# Antibody variants against a plant prefoldin subunit 1

The target was prefoldin subunit 1 from Pentapetalae, a group of flowering plants, and the sequence may represent only one domain. The site combined helical surface with strands and a connecting loop.

Target sequence: MATTLSSSSAAAAMADSTQSLLKQVRSHEVSIAELSALSSSRTVYQKNGNIFFRTSVQQATASEKKQLDTLKAKLQKLNPAN

Starting antibody Fv: VH: EVQLVESGGGLVQPGGSLRLSCAASGFTLGDYIIHWVRQAPGKGLEWVASIFAGPGDPSYADSVKGRFTISADTSKNTAYLQMNSLRAEDTAVYYCARGNITGVITHGSYFGYWGQGTLVTVSS VL: DIQMTQSPSSLSASVGDRVTITCRASQSVSDLLAWYQQKPGKAPKLLIYSADYLQSGVPSRFSGSRSGTDFTLTISSLQPEDFATYYCQQYYSTSLTFGQGTKVEIK

In silico complex, binder last:
Amino acid sequence: MATTLSSSSAAAAMADSTQSLLKQVRSHEVSIAELSALSSSRTVYQKNGNIFFRTSVQQATASEKKQLDTLKAKLQKLNPAN
Amino acid sequence: EVQLVESGGGLVQPGGSLRLSCAASGFTLGDYIIHWVRQAPGKGLEWVASIFAGPGDPSYADSVKGRFTISADTSKNTAYLQMNSLRAEDTAVYYCARGNITGVITHGSYFGYWGQGTLVTVSS
Amino acid sequence: DIQMTQSPSSLSASVGDRVTITCRASQSVSDLLAWYQQKPGKAPKLLIYSADYLQSGVPSRFSGSRSGTDFTLTISSLQPEDFATYYCQQYYSTSLTFGQGTKVEIK
Repeated sequence: MATTLSSSSAAAAMADSTQSLLKQVRSHEVSIAELSALSSSRTVYQKNGNIFFRTSVQQATASEKKQLDTLKAKLQKLNPAN
Repeated sequence: EVQLVESGGGLVQPGGSLRLSCAASGFTLGDYIIHWVRQAPGKGLEWVASIFAGPGDPSYADSVKGRFTISADTSKNTAYLQMNSLRAEDTAVYYCARGNITGVITHGSYFGYWGQGTLVTVSS
Repeated sequence: DIQMTQSPSSLSASVGDRVTITCRASQSVSDLLAWYQQKPGKAPKLLIYSADYLQSGVPSRFSGSRSGTDFTLTISSLQPEDFATYYCQQYYSTSLTFGQGTKVEIK
């Protein structure tokens, strides 16, 4: 069941969720731009849980782009055209 | 609360050596990139060196390559800057700073947390 | 290396004024630009990252914007505690560079 909120409370909750997602989108956009400045041979680390995992610029970029696409899809669902 | 405390500054003659320390608390050093940034008296900010503190992967500004060594001891939660062959133009307040970490670590970052700085004076 | 040119080098303004500081990159840095505030005898403090994201705890009177290689820091209504030197910094390159600083003095 969806949360039963008043219309003004629902609008406020949707605005907070949208703002949180926009911040996450920006964080991934920053990460992708940062990775694009590196040569393919540069050492990159990604945090997974409590461990830093050595990876390539290519793999890190692909992972960030996939996460960005997921977040953009969430934004579209929060603000449907219909 | 995140804290960075620099120490080891002082007066040293040209050609001398000095080791700076950056003691970290409130976070695990090995999860972050640590940077050194310096500021000559009355001047602007200049990046000096960075290290991926966990893996121990350093980088340096051209002005200090071959003379300075950045390192990290994760067991002491402390980063270091070994400065050799010091010159008058190395006179500055030296800050350590923590880079951002949100899934990807690279050498290019902005500095969310800074220490108070330690003064290095290179003078005859 | 990417040169960051700030203007003006100094300015004087009254409490309540709108203050604008400009930083120009010698080449594209995307949105990878940060702004710092530094008060005399203190370490710099991060204000803005990614050109226009406000750091947590920074008052909303601070804002950033980008137009190509030109970046702007705006203080919408200057307060007495905003008396400081401001620096931009690009982090697009692995060789990090700062602007030369803008000193803001209150009349």

Numbering is sequential along each chain. On the target, the site comprised helical R26, S27, H28, V30, S31, E34, L35, A37, A60 and E64, strand residues V44–K47 and F52, and loop residues L38, R42 and T43. All structures and binding outcomes here are predictions, with no measurements behind them.

The starting design, which could not be placed reliably on the target, served as the current lead until a variant surpassed it.

## Trial 1

Heavy-chain G30R/S109I with light-chain Y91H came out behind in the prediction and was dropped. The swaps enlarged side chains in CDR-H1 and CDR-H3 and put an imidazole in CDR-L3. Neither design had a dependable pose, so contacts could not explain the decline.

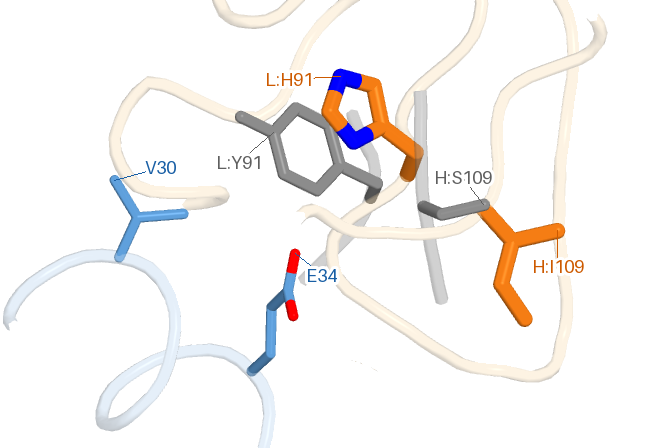
Light-chain Y91H and heavy-chain S109I are shown with target V30 and E34, with old side chains in gray, new ones in orange and target residues in blue. In every panel, a dashed line is a polar contact in that particular model; some don't hold up in repeat predictions, and the text doesn't count them.

## Trial 2

Heavy-chain D31Y/P55H with light-chain Y91F was predicted to bind worse and was discarded. CDR-H1 lost a negative charge, CDR-H2 a proline and CDR-L3 a hydroxyl. With the binding mode unresolved, none could be singled out.

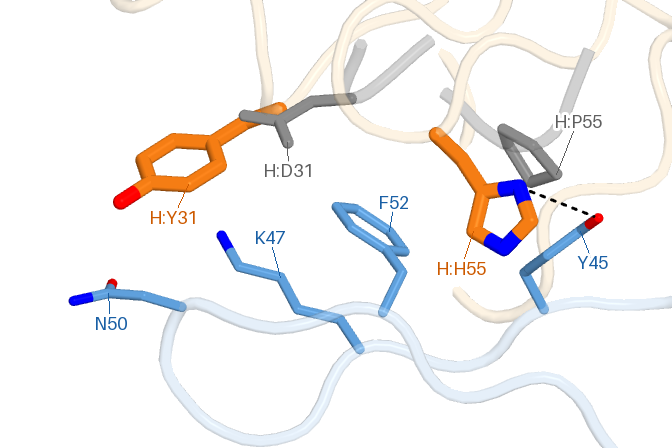
Heavy-chain P55H/D31Y is shown with target Y45, K47, N50 and F52.

## Trial 3

Heavy-chain T106I with light-chain L32F left predicted binding about the same. Extra hydrophobic bulk in CDR-H3 and CDR-L1 produced no defined interface, and the starting design stayed.

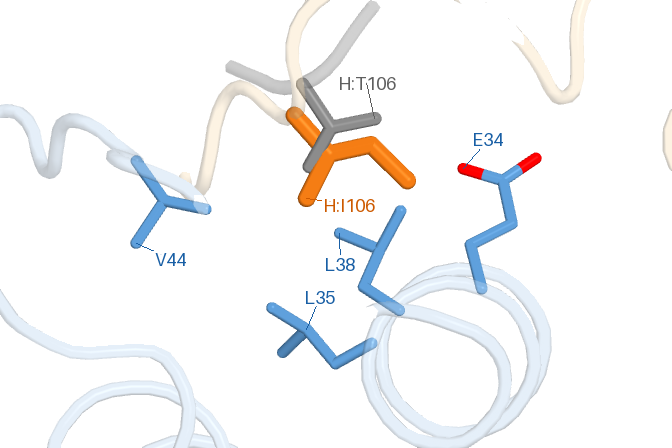
Heavy-chain T106I is shown with target E34, L35, L38 and V44.

## Trial 4

Light-chain Y49W/Y53F came out roughly level in the prediction and was not kept. Both positions, one in the framework and one in CDR-L2, remained aromatic but lost their hydroxyls. The pose was still uncertain.

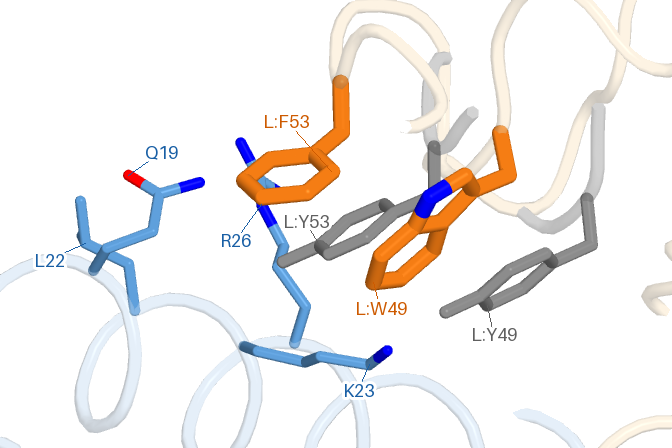
Light-chain Y53F/Y49W is shown with target Q19, L22, K23 and R26.

## Trial 5

Heavy-chain P55L/T106Y with light-chain Y91E was predicted to destabilize the complex and was set aside. Larger side chains entered CDR-H2 and CDR-H3, and an acid entered CDR-L3. No trustworthy contacts were available to account for the result.

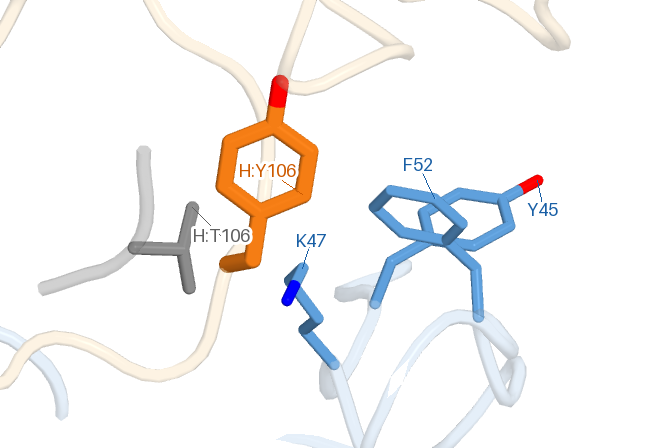
Heavy-chain T106Y is shown with target Y45, K47 and F52, with the old binder laid onto the new pose.

## Trial 6

Heavy-chain I101P/S109T with light-chain S50G made little difference to predicted binding. Proline would be expected to constrain CDR-H3 and glycine to loosen CDR-L2, but no clear pose emerged and the swaps were not retained.

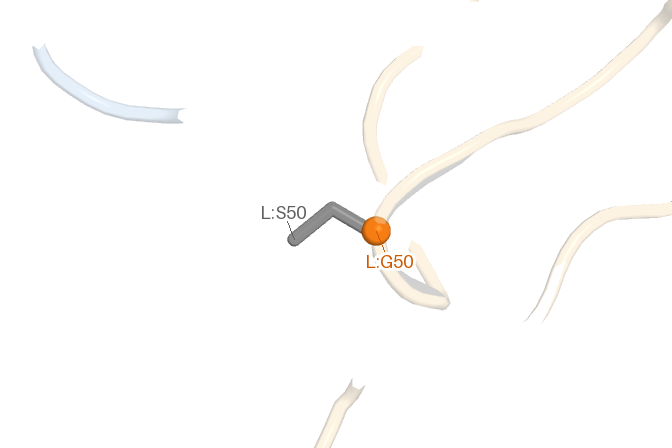
Light-chain S50G is shown with the old binder laid onto the new pose and no target residue close enough to draw.

## Trial 7

Light-chain Y49S/S50K/Y53D fell behind in the prediction. It removed two aromatic rings and introduced opposite charges in and beside CDR-L2. The pose remained too uncertain to reveal a cause, and the current lead was unchanged.

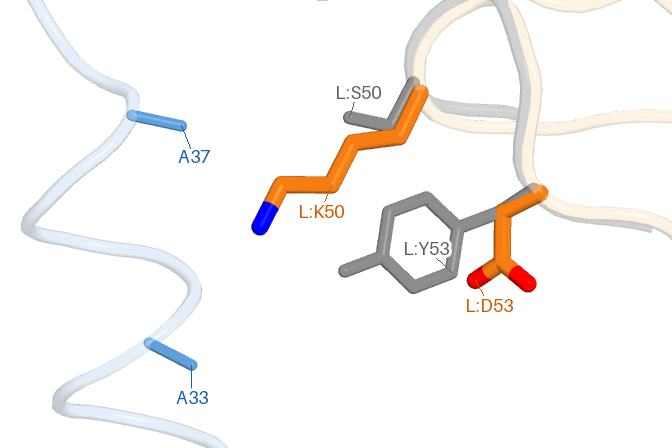
Light-chain Y53D/S50K is shown with target A33 and A37, with the old binder laid onto the new pose.

## Trial 8

Heavy-chain I105V with light-chain T94S was predicted to bind about as well as the current lead and was not adopted. Each swap trimmed one carbon, from CDR-H3 and CDR-L3 respectively, without settling the antibody on the target.

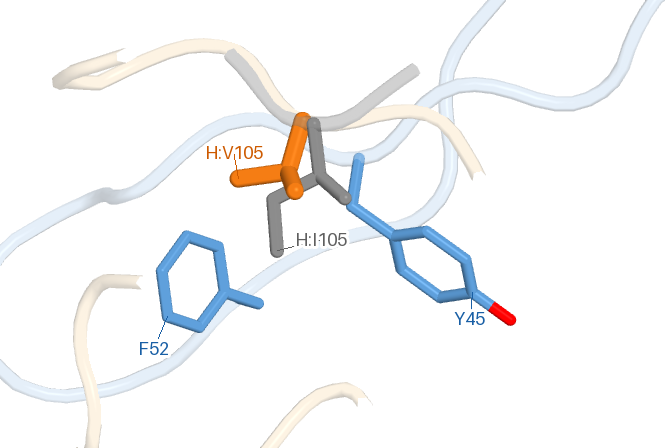
Heavy-chain I105V is shown with target Y45 and F52.

## Trial 9

Heavy-chain G54A/P55A came out far ahead in the prediction and became the current lead. A defined pose appeared, with heavy-chain A55 resting against target Y45 and heavy-chain A54 grazing target F52.

These modest contacts seemed too small to explain the whole gain. Replacing a flexible glycine and a rigid proline may have reshaped CDR-H2 to suit the target's aromatic strand surface, although neither swap was tested alone.

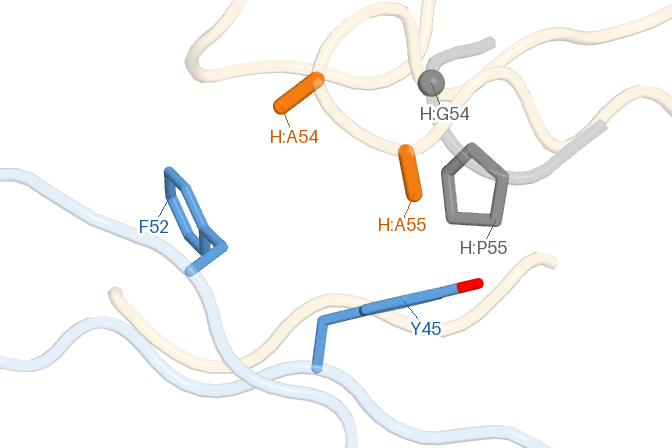
Heavy-chain P55A/G54A is shown with target Y45 and F52.

## Trial 10

Heavy-chain N100D with light-chain S50R was predicted to bind much worse and was rejected. The defined pose was lost. Heavy-chain N100 in CDR-H3 had made no persistent target contact, whereas light-chain S50 had hydrogen-bonded to target E34. Arginine could in principle pair with glutamate, but may have been too long here. The new aspartate could also have disturbed CDR-H3.

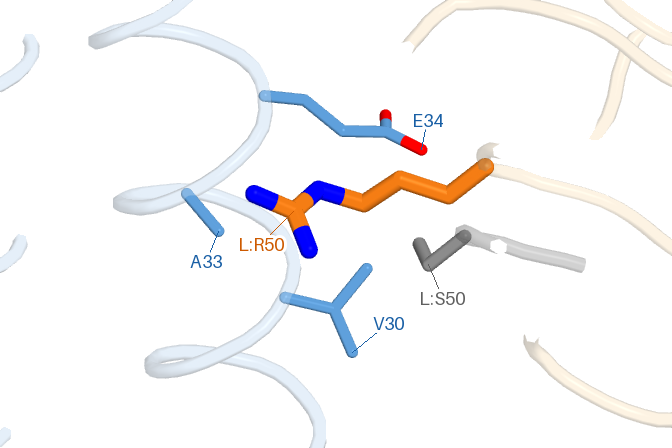
Light-chain S50R is shown with target V30, A33 and E34.

## Trial 11

Heavy-chain D57E with light-chain S50D strongly destabilized the predicted complex and was discarded. Heavy-chain D57 in CDR-H2 had hydrogen-bonded to target Y45, and light-chain S50 to target E34, but the variant could not be placed reliably. Aspartate beside target E34 would be expected to repel it, while the longer heavy-chain acid may have fitted less well.

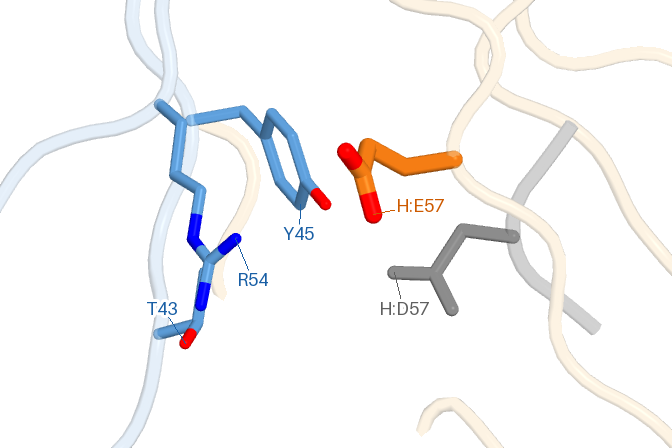
Heavy-chain D57E is shown with target T43, Y45 and R54.

## Trial 12

Heavy-chain G108I with light-chain L32Y/Y49W finished far behind in the prediction and was dropped. Heavy-chain G108 had only brushed target R42, and light-chain L32 had lain against target E34 and A37. Light-chain Y49 had hydrogen-bonded to target R26 and contacted target V30. All three swaps added bulk, so crowding may explain why the pose dissolved.

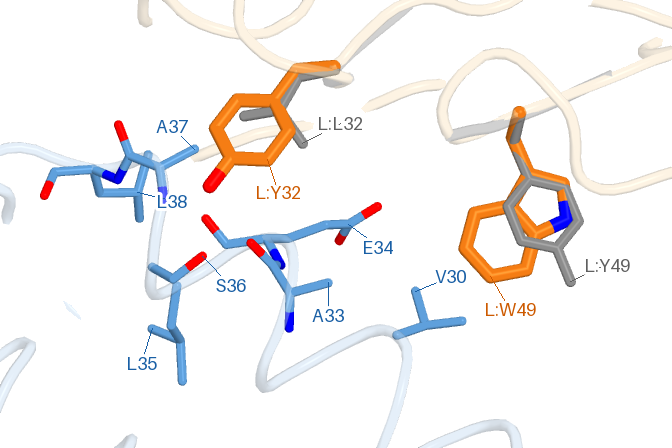
Light-chain L32Y/Y49W is shown with target V30 and A33–L38, with the variant laid onto the earlier design's pose.

## Trial 13

Heavy-chain I105V with light-chain D52S was predicted to bind better and became the current lead. Like isoleucine, the valine formed a backbone-to-backbone hydrogen bond with target Y45 and nestled against target Y45 and F52. Both side chains are β-branched and suit strand pairing.

Light-chain position 52 in CDR-L2 had no lasting target contact in either form, and heavy-chain T106 lost its packing with target L38. The contacts therefore did not explain the gain, and I105V had shown no benefit in the unsettled background of trial 8.

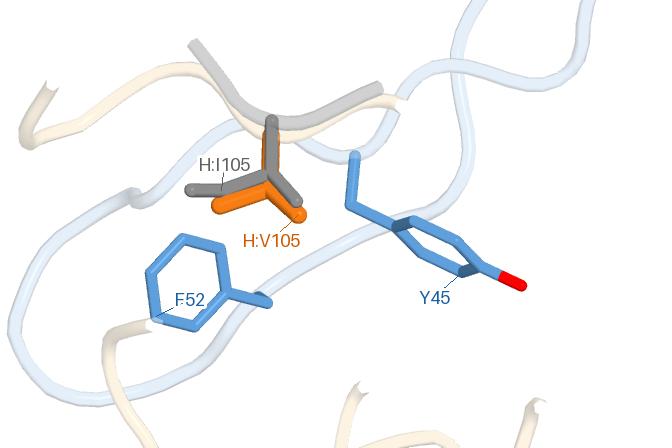
Heavy-chain I105V is shown with target Y45 and F52.

## Trial 14

Heavy-chain P58T/T106V with light-chain S95P was predicted to bind far worse and was not kept. Heavy-chain T106 had hydrogen-bonded to the backbone of target T43, while valine, lacking the hydroxyl, only skimmed target T43 and V44. Packing also disappeared between heavy-chain V104 and target L35, and between heavy-chain V105 and target Y45. The other two positions made no steady target contact before or after, but removing one proline and adding another may have altered CDR-H2 and CDR-L3.

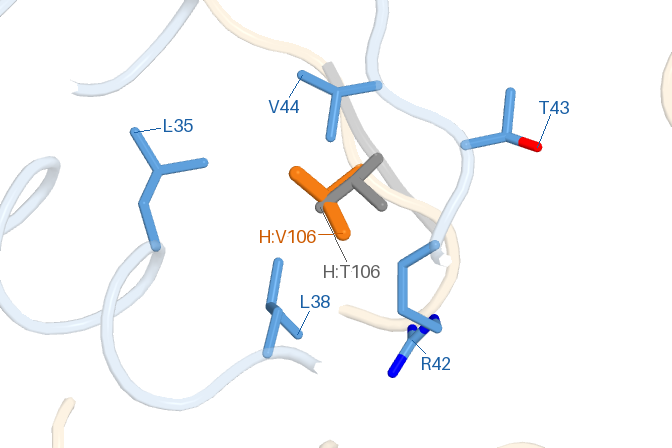
Heavy-chain T106V is shown with target L35, L38, R42, T43 and V44.

## Trial 15

Heavy-chain D57E/G108R came out far behind in the prediction and was rejected. The glutamate preserved the hydrogen bond and packing with target Y45. The arginine replaced a faint contact at target R42 with a hydrogen bond to the target E34 backbone and packing against target A37 and L38.

Heavy-chain T106 gained packing with target L35 and L38, as did heavy-chain H107 with target Y45. However, heavy-chain T106 lost its bond to target T43, and light-chain L32 and Y49 lost their packing with target A37 and V30, respectively. The arginine may have gained its contacts by displacing its neighbours.

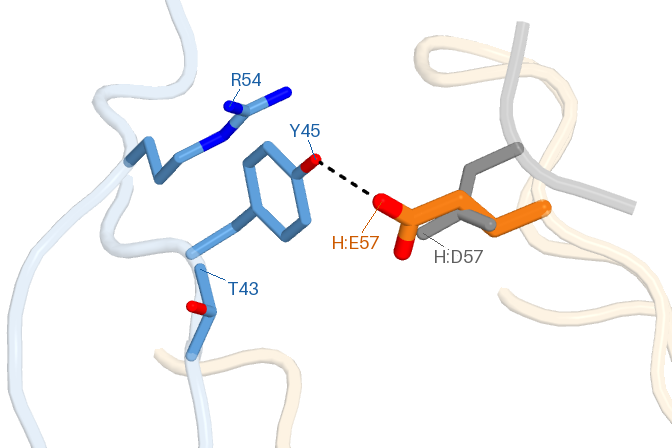
Heavy-chain D57E is shown with target T43, Y45 and R54.

## Trial 16

Heavy-chain D31Y/G103K/V105F was predicted to destabilize the complex greatly and was discarded. Heavy-chain D31 had formed a salt bridge with target K47 and contacted target F52. Tyrosine lay against target N50 and F52 but could not supply the charge.

Heavy-chain G103 had paired backbone to backbone with target K47, whereas lysine made only glancing contacts with target H28, Q46, K47 and E64. Heavy-chain F105 kept the backbone bond to target Y45 and packing with target F52, but both it and heavy-chain D57 stopped packing against target Y45. The lost bonds to target K47 were a plausible cause.

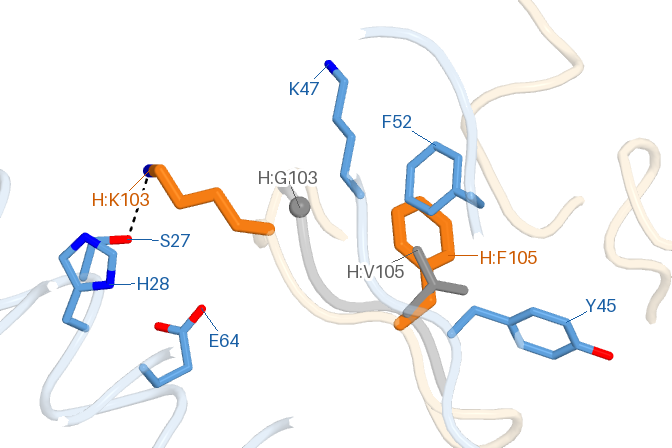
Heavy-chain V105F/G103K is shown with target S27, H28, Y45, K47, F52 and E64.

## Trial 17

Heavy-chain I101H/T106V/G112E, all in CDR-H3, was predicted to stabilize the complex and became the current lead. Heavy-chain H101 settled against target F52, where isoleucine had made no steady contact. Heavy-chain V106 traded the bond to target T43 for hydrophobic packing with target L38 and V44. Heavy-chain E112, like the glycine, had no persistent target contact.

Heavy-chain T102 gained packing with target S27 and H28 and a hydrogen bond to target E64, while heavy-chain V105 lost packing with target Y45. A better-seated loop may explain the gain. Because T106V also appeared in trial 14, its value probably depended on the accompanying swaps.

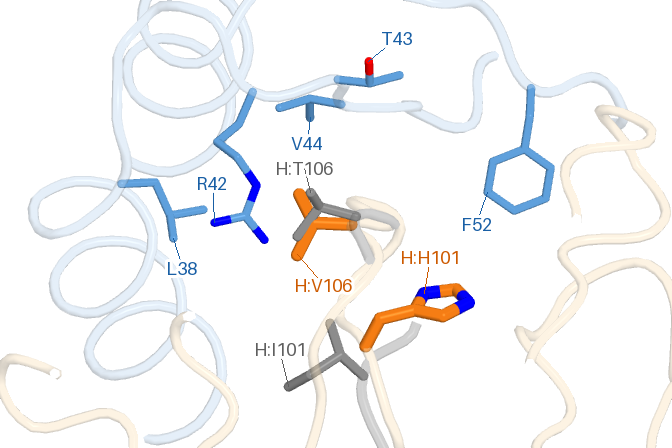
Heavy-chain T106V/I101H is shown with target L38, R42, T43, V44 and F52.

## Final design and the target's preferences

The best design came from trial 17 and carried heavy-chain G54A/P55A/I101H/I105V/T106V/G112E and light-chain D52S. It was predicted to bind far better than the start, with a confidently modelled interface.

Final sequence: VH: EVQLVESGGGLVQPGGSLRLSCAASGFTLGDYIIHWVRQAPGKGLEWVASIFAAAGDPSYADSVKGRFTISADTSKNTAYLQMNSLRAEDTAVYYCARGNHTGVVVHGSYFEYWGQGTLVTVSS VL: DIQMTQSPSSLSASVGDRVTITCRASQSVSDLLAWYQQKPGKAPKLLIYSASYLQSGVPSRFSGSRSGTDFTLTISSLQPEDFATYYCQQYYSTSLTFGQGTKVEIK

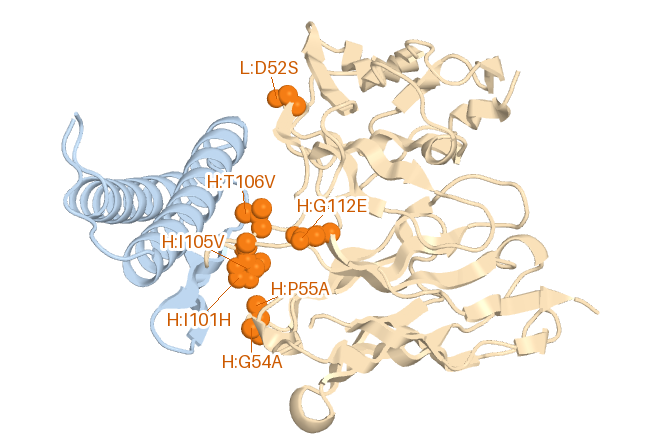
The final complex is shown with the target in pale blue, the binder in pale orange and side chains that differ from the start as orange spheres.

The predictions favored a CDR-H3 running along the target strand, with heavy-chain G103 and V105 pairing with the backbones of target K47 and Y45. Compact hydrophobic side chains suited this stretch: heavy-chain V104 met target L35, Q46, A60 and E64, and heavy-chain V106 met target L38 and V44. Heavy-chain T102 offered a small polar partner for target E64.

Around target Y45 and F52, the models favored small heavy-chain A54 and A55 alongside the rings of heavy-chain F52 and H101. Short acids, heavy-chain D31 and D57, served target K47 and Y45, respectively. On the helix, light-chain S50 and Y91 gave neutral hydrogen bonds to target E34, with light-chain L32 packed alongside, while the light-chain Y49 and Y53 rings covered target V30. The backbones of heavy-chain H107 and light-chain Y92 bonded to target R42.

The predictions disfavored variants that charged light-chain S50, replaced heavy-chain D31 or D57, or enlarged heavy-chain G103, V105 or G108. Enlarging light-chain L32 and Y49 also accompanied a loss once the pose had formed. Since every swap was tested in combination, these cautions remain inferences.